# Reading a charged helix with an antibody Fv

A helix studded with charges poses a chemical problem. Its carboxylates and amines are well solvated, so a binder that covers them must replace their water with suitable partners while also fitting the nonpolar groups between them. The target here is a glyoxalase/bleomycin resistance protein/dihydroxybiphenyl dioxygenase from Gigasporaceae. All structures and outcomes below are computed, and none has been measured.

Target sequence: MSQQPALGSIHHFYISVSDYEKSVEFYDSFLPKLGQFGINRAKEEYKDIKHIKYAVGYHHLAWNATSKEEVDKFYEFLVDKNYKILDAPKDYNYAPVYYAVFWEDPDGIKLELCYAPFPYESENKQE

Starting Fv: VH: EVQLQQSGPELVKPGASVKISCKASGYSQVPENMNWVKQSHGKNLEWIGLINLENGETRYNQKFKGKATLTVDKSSRTAYMELLSLTSEDSAVYYCARSTTVRPVFSVWGAGTTVTVSS VL: DIQMTQTTSSLSASLGDRVTISCRASQDIGTRLHWYQQKPDGTVNLLIFYADLLKSGVPSRFSGSGSGTDYSLTISNLEQEDIATYFCQQSKSLPATFGGGTKLEIK

Modelled complex:
Amino acid sequence: MSQQPALGSIHHFYISVSDYEKSVEFYDSFLPKLGQFGINRAKEEYKDIKHIKYAVGYHHLAWNATSKEEVDKFYEFLVDKNYKILDAPKDYNYAPVYYAVFWEDPDGIKLELCYAPFPYESENKQE
Amino acid sequence: EVQLQQSGPELVKPGASVKISCKASGYSQVPENMNWVKQSHGKNLEWIGLINLENGETRYNQKFKGKATLTVDKSSRTAYMELLSLTSEDSAVYYCARSTTVRPVFSVWGAGTTVTVSS
Amino acid sequence: DIQMTQTTSSLSASLGDRVTISCRASQDIGTRLHWYQQKPDGTVNLLIFYADLLKSGVPSRFSGSGSGTDYSLTISNLEQEDIATYFCQQSKSLPATFGGGTKLEIK
């Protein structure tokens, strides 16, 4: 029996935000618990630097959905909250079944909720 | 916030037609459908159909095909419903209601338009 | 068409009460069940969408639950402005269909 060194699951990760109170309110509205996701105020010397979508750094954050209905339900929640929606729910050809909605956080970080029940290949292209 | 303004009450004769309106105001970041819902006195609410405010595409409850015609003035975001060949069964309050998908959740409602068909 | 049934057509309760209004679908509609309040003046507002999501601006004393064919709207700590008729509506399939309504009165 050999055991390779391996990392466990992700314990947590953090984002830096420009308006801490606004971002906490935003994420609390749809995250059921604080769990693995954390929010820190950007350091003073960087407070005026904005997130640049698709630049080096975070491309986007994605959560799993358990059904297409859950994605549709979440979309209606986004509309009700008047959050900035990037793409309404639709099917994507990234995998045999891939159904997703995209929105933005207060700093313009791209977010996703996807239903993709088939295994995701590491060589999948991203657009 | 989106608000809906409906035209005023209508008193009409049997056999005539009537056209009522619903104007959407306020910003919407997503495409909208305007739905029409009939409420007969003492009866359940009945969905009549919807029209897409950007492209004019319609879907009708089969029960109301031939009775109701939905149109839109895209520039003013005003939806219209014309009711044809009126009978006393058409006397009701007609609501417009906004949804953002074709499987509607009626997120915003107009105040209703009373249509009375004189016997 | 999917039939929606609210078996209680009217009910009376006292201020501060907790009331529950039931809705049943003729087939499984998942969570595609929505609740509306129609005030005596005819004003209609969305309260709950997708069975349990509270519409922005609606007081937290309103809540919804259910799945499959059986759904409930609960009003805790009943207030005078809650005098209204409450309707359920399914969006699983077209045509969208409504329950017959439950009229709530306060003693």

Binder residues carry H: or L: for the heavy or light chain, and target residues have no prefix. Numbering runs sequentially along each chain rather than by an antibody scheme. Each design makes one substitution in the parent sequence, meaning the best so far, and is compared with it.

At the start, the light chain follows the helix. L:Thr31 and L:Arg32 meet Glu69 and Asp72, L:Tyr50, L:Asp52 and L:Leu53 surround Lys73, and L:Lys55 and L:Ser56 engage Asp80. From the heavy chain, H:Thr100 hydrogen-bonds to Glu76, H:Thr101 rests on Tyr75, and H:Gln29 reaches the loop beyond the helix.

## The light chain along the helix

L:Asp52Thr, in CDR-L2, sharply reduces predicted binding. The aspartate forms a salt bridge with Lys73, whereas the threonine design has no reliable pose. A hydroxyl is probably a poor replacement for a negative charge beside this lysine.

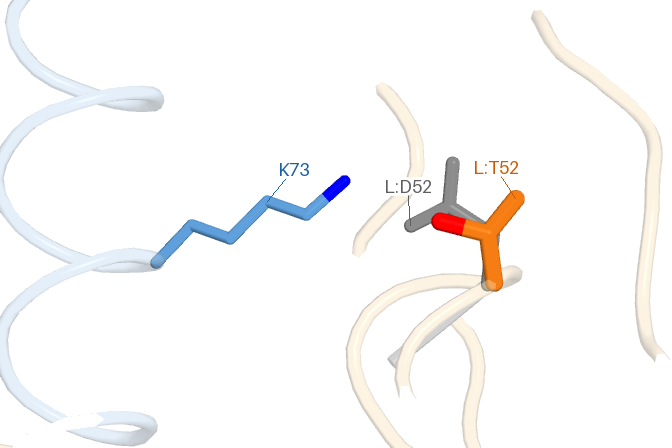
L:Asp52Thr is overlaid on the parent pose near Lys73, with the old side chain gray, the new one orange and the target blue. Only one of the repeated predictions is pictured each time, with dashes for its possible hydrogen bonds; the text goes by what most predictions agree on, which may be fewer bonds.

With L:Thr31Lys, in CDR-L1, predicted binding falls steeply. Threonine hydrogen-bonds to Glu69, including through its backbone, and the variant cannot be placed with confidence. Lysine might seem a natural partner for glutamate, but its long chain may not preserve this close-range geometry.

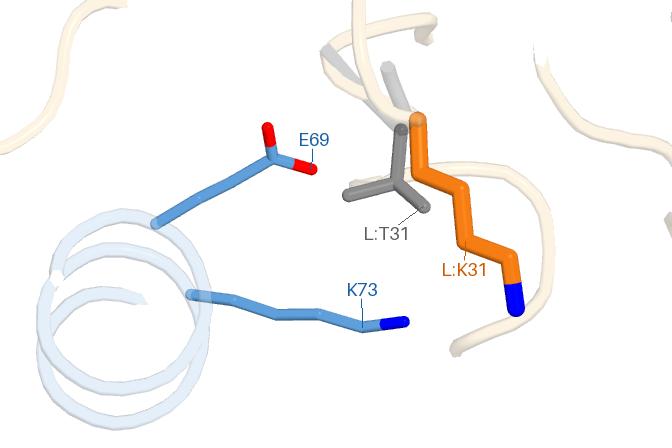
L:Thr31Lys is overlaid on the parent pose with Glu69 and Lys73.

L:Phe49Tyr greatly reduces predicted binding. This framework phenylalanine lies against Glu76, Phe77 and Asp80, and no dependable pose emerges for tyrosine. The only addition is a hydroxyl, which may lack room or be costly to bury.

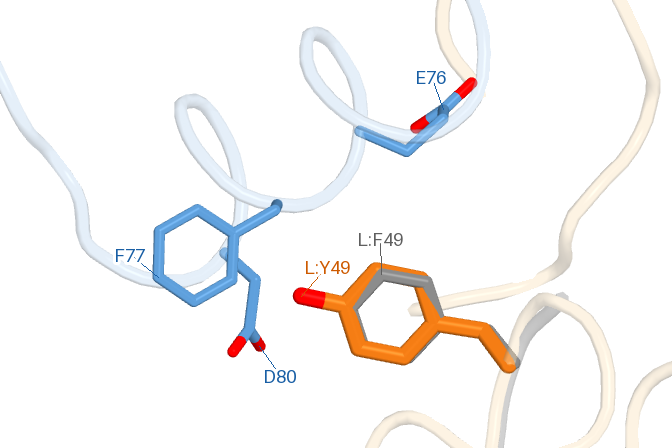
L:Phe49Tyr is overlaid on the parent pose with Glu76, Phe77 and Asp80.

For L:Leu53Tyr, in CDR-L2, predicted binding is much reduced. Leucine makes nonpolar contact with Lys73, whose methylene groups offer a greasy surface. The variant's pose is uncertain, so we can only infer that the larger ring fits this space poorly.

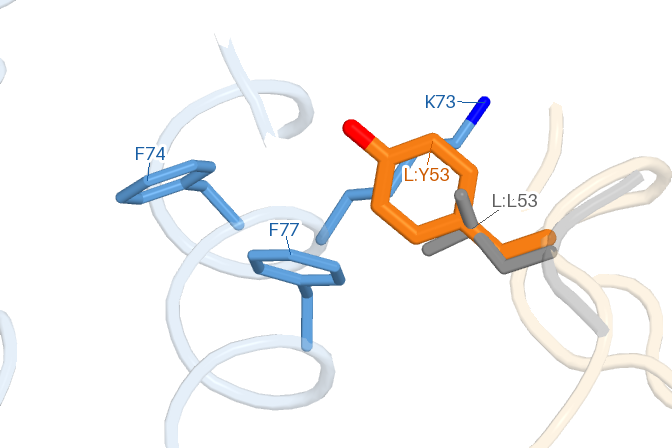
L:Leu53Tyr is shown with Lys73, Phe74 and Phe77.

L:Asp52Leu brings a large reduction in predicted binding. Leucine offers Lys73 neither a charge nor a hydrogen-bond acceptor, and the design has no trustworthy pose. As with threonine, loss of the salt bridge is the likely cause.

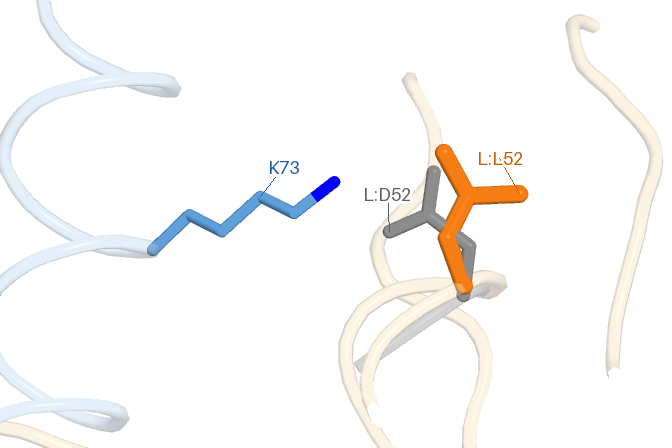
L:Asp52Leu is overlaid on the parent pose beside Lys73.

L:Leu54Phe leaves predicted binding essentially unchanged. Both side chains at this CDR-L2 position only graze Asp80, so the extra bulk apparently has little to gain or disturb. The parent sequence keeps leucine.

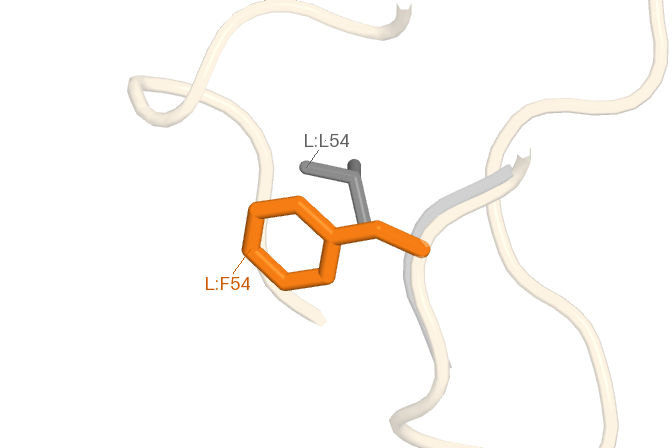
L:Leu54Phe is shown with no target residue near enough to be drawn.

After L:Tyr50Arg, in CDR-L2, predicted binding drops markedly. Tyrosine lies across Lys73 and Glu76 and makes a backbone hydrogen bond to Lys73, while arginine yields no convincing pose. Despite the nearby acids, a flexible cation seems unable to replace the broad aromatic surface. The starting Fv is still the parent sequence.

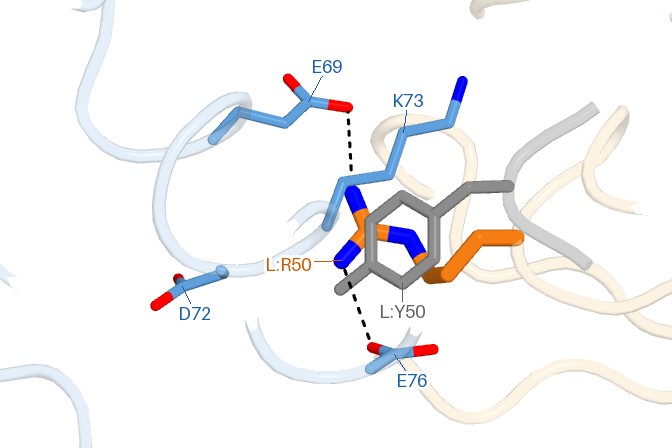
L:Tyr50Arg is shown with Glu69, Asp72, Lys73 and Glu76.

## CDR-H3 near Tyr75

H:Val102Lys improves predicted binding. Valine has no consistent contact with the target, but lysine lies against Tyr75 and Pro89 and hydrogen-bonds to the Pro89 backbone. Reach probably explains the gain, since the long hydrocarbon stem can cover the rings while the amine finds a polar partner. This design becomes the parent sequence.

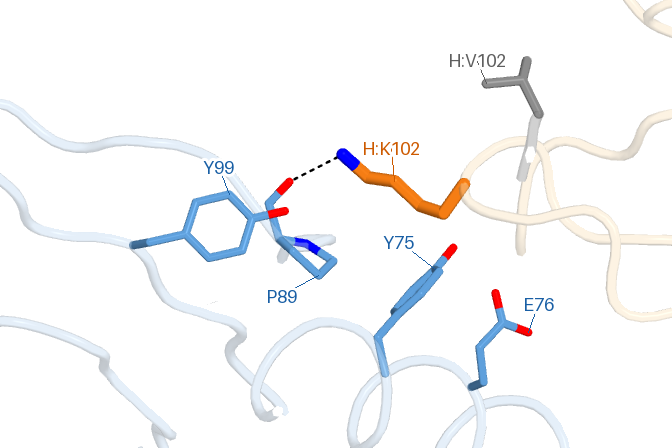
H:Val102Lys is shown with Tyr75, Glu76, Pro89 and Tyr99, the earlier binder overlaid on the new pose.

## CDR-L2 around Lys73

Predicted binding is reduced by L:Tyr50His. Histidine keeps the backbone hydrogen bond to Lys73 and the packing on Lys73 and Glu76, but H:Thr100 loses its contact with Tyr75. The local contacts do not explain the decline, though a smaller ring may seat the Fv a little differently.

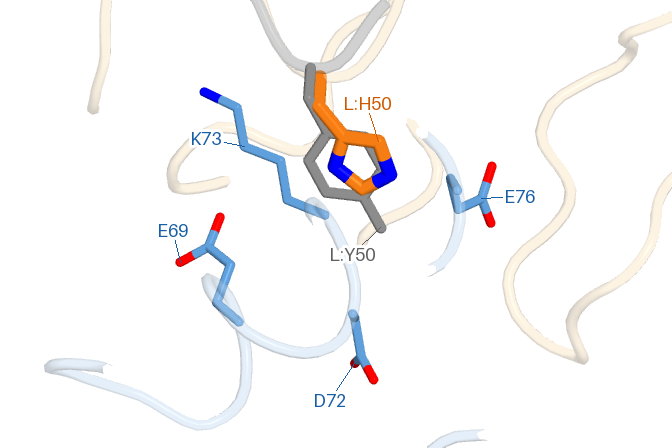
L:Tyr50His is shown with Glu69, Asp72, Lys73 and Glu76.

L:Asp52Asn strongly reduces predicted binding. The salt bridge to Lys73 becomes a neutral hydrogen bond. Packing is also lost between H:Gln29 and Ile85, and between Tyr75 and both H:Val30 and H:Thr100. Because asparagine nearly matches aspartate in shape, this result, alongside threonine and leucine, points to the charge itself as the requirement.

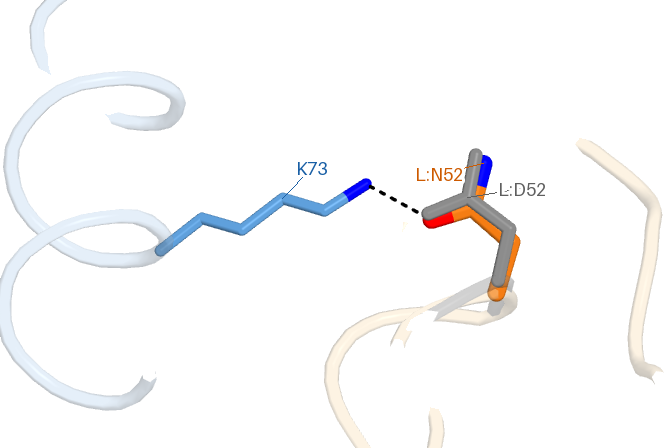
L:Asp52Asn is shown beside Lys73.

With L:Tyr50Lys, predicted binding is reduced by a wide margin. The tyrosine's contacts with Lys73 and Glu76 give way to an unresolved pose. Both long cations thus fare far worse than tyrosine, while histidine costs less, suggesting that a ring matters and that positive charge beside Lys73 is unwelcome.

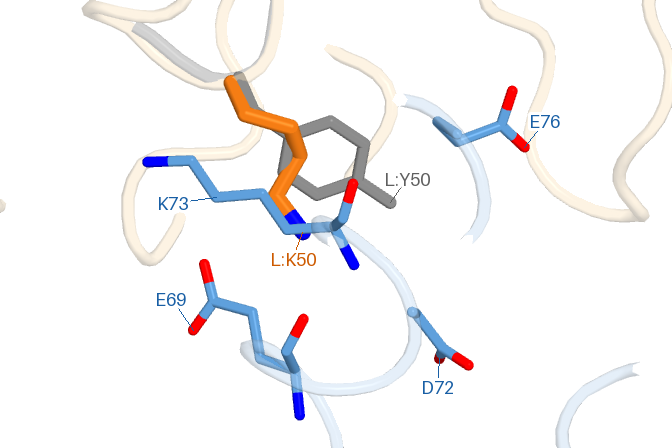
L:Tyr50Lys is overlaid on the parent pose with Glu69, Asp72, Lys73 and Glu76.

L:Leu53Gly causes a severe drop in predicted binding, and no credible pose is found. Glycine removes the side chain that touches Lys73 and may also loosen the loop. Taken with the tyrosine result, this suggests a need for a nonpolar group of moderate size. The parent sequence still carries only H:Val102Lys.

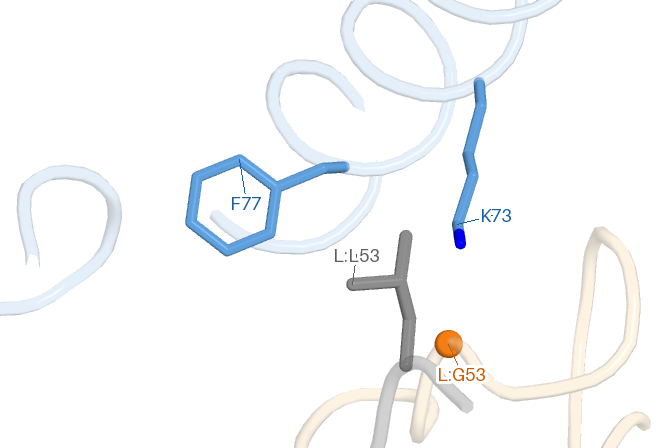
L:Leu53Gly is shown with Lys73 and Phe77.

## The heavy-chain loops against the helix

With H:Arg103Ser, in CDR-H3, predicted binding is improved. Arginine only brushes Asp72 and Glu76, whereas serine settles against Glu76, and L:Arg32 gains a salt bridge to Glu69. Removing a bulky cation that pairs with neither acid may let the surfaces fit more closely. The substitution joins H:Val102Lys in the parent sequence.

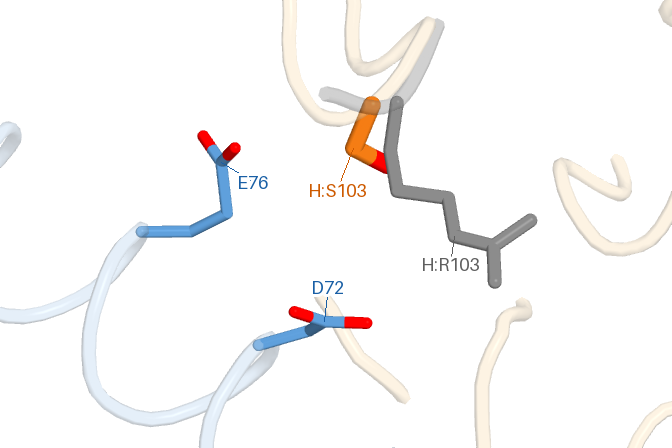
H:Arg103Ser is shown with Asp72 and Glu76.

H:Val30Asn, in CDR-H1, reduces predicted binding. Valine packs against Tyr75 and Val79, while asparagine makes only glancing contact with them and with Ile85. Neighboring H:Gln29 also loses its packing on Ile85. A polar amide appears ill suited to this hydrophobic patch, and valine stays.

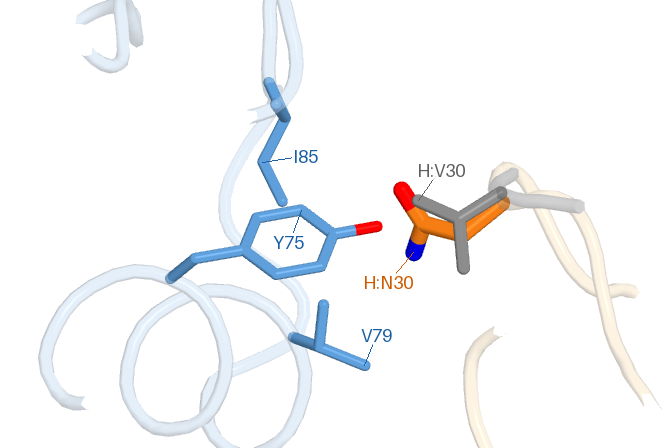
H:Val30Asn is shown with Tyr75, Val79 and Ile85.

## What the site asks of a binder

The best design overall combines H:Val102Lys and H:Arg103Ser with the original light chain. Its predicted binding is greatly improved over the start, and its interface is modelled with confidence.

Final Fv: VH: EVQLQQSGPELVKPGASVKISCKASGYSQVPENMNWVKQSHGKNLEWIGLINLENGETRYNQKFKGKATLTVDKSSRTAYMELLSLTSEDSAVYYCARSTTKSPVFSVWGAGTTVTVSS VL: DIQMTQTTSSLSASLGDRVTISCRASQDIGTRLHWYQQKPDGTVNLLIFYADLLKSGVPSRFSGSGSGTDYSLTISNLEQEDIATYFCQQSKSLPATFGGGTKLEIK

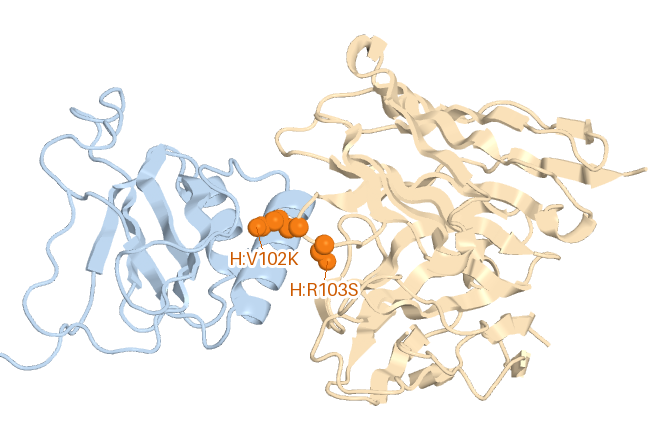
The final complex shows the target in pale blue, the binder in pale orange and the substituted side chains as orange spheres.

Along the helix, the predictions favor a closely fitted light chain. Lys73 is best served by a carboxylate at L:52, a tyrosine ring at L:50 and a medium-sized aliphatic side chain at L:53. Threonine is preferred to lysine at L:31, facing Glu69, and phenylalanine to tyrosine at L:49. The polar contacts of L:Arg32, L:Lys55, L:Ser56, H:Gln29 and H:Thr100 also support the modelled interface, though no substitution tests them.

On the heavy chain, the predictions favor a nonpolar H:30 against Tyr75 and Val79, a long hydrogen-bond donor at H:102 reaching Pro89, and a small residue at H:103 beside Glu76. They disfavor neutralizing L:52, making L:53 much larger or smaller, and placing long cations at L:31, L:50 or H:103 simply because acids are near. Even on this acid-rich surface, a charged side chain appears to help only where it fits and reaches a partner.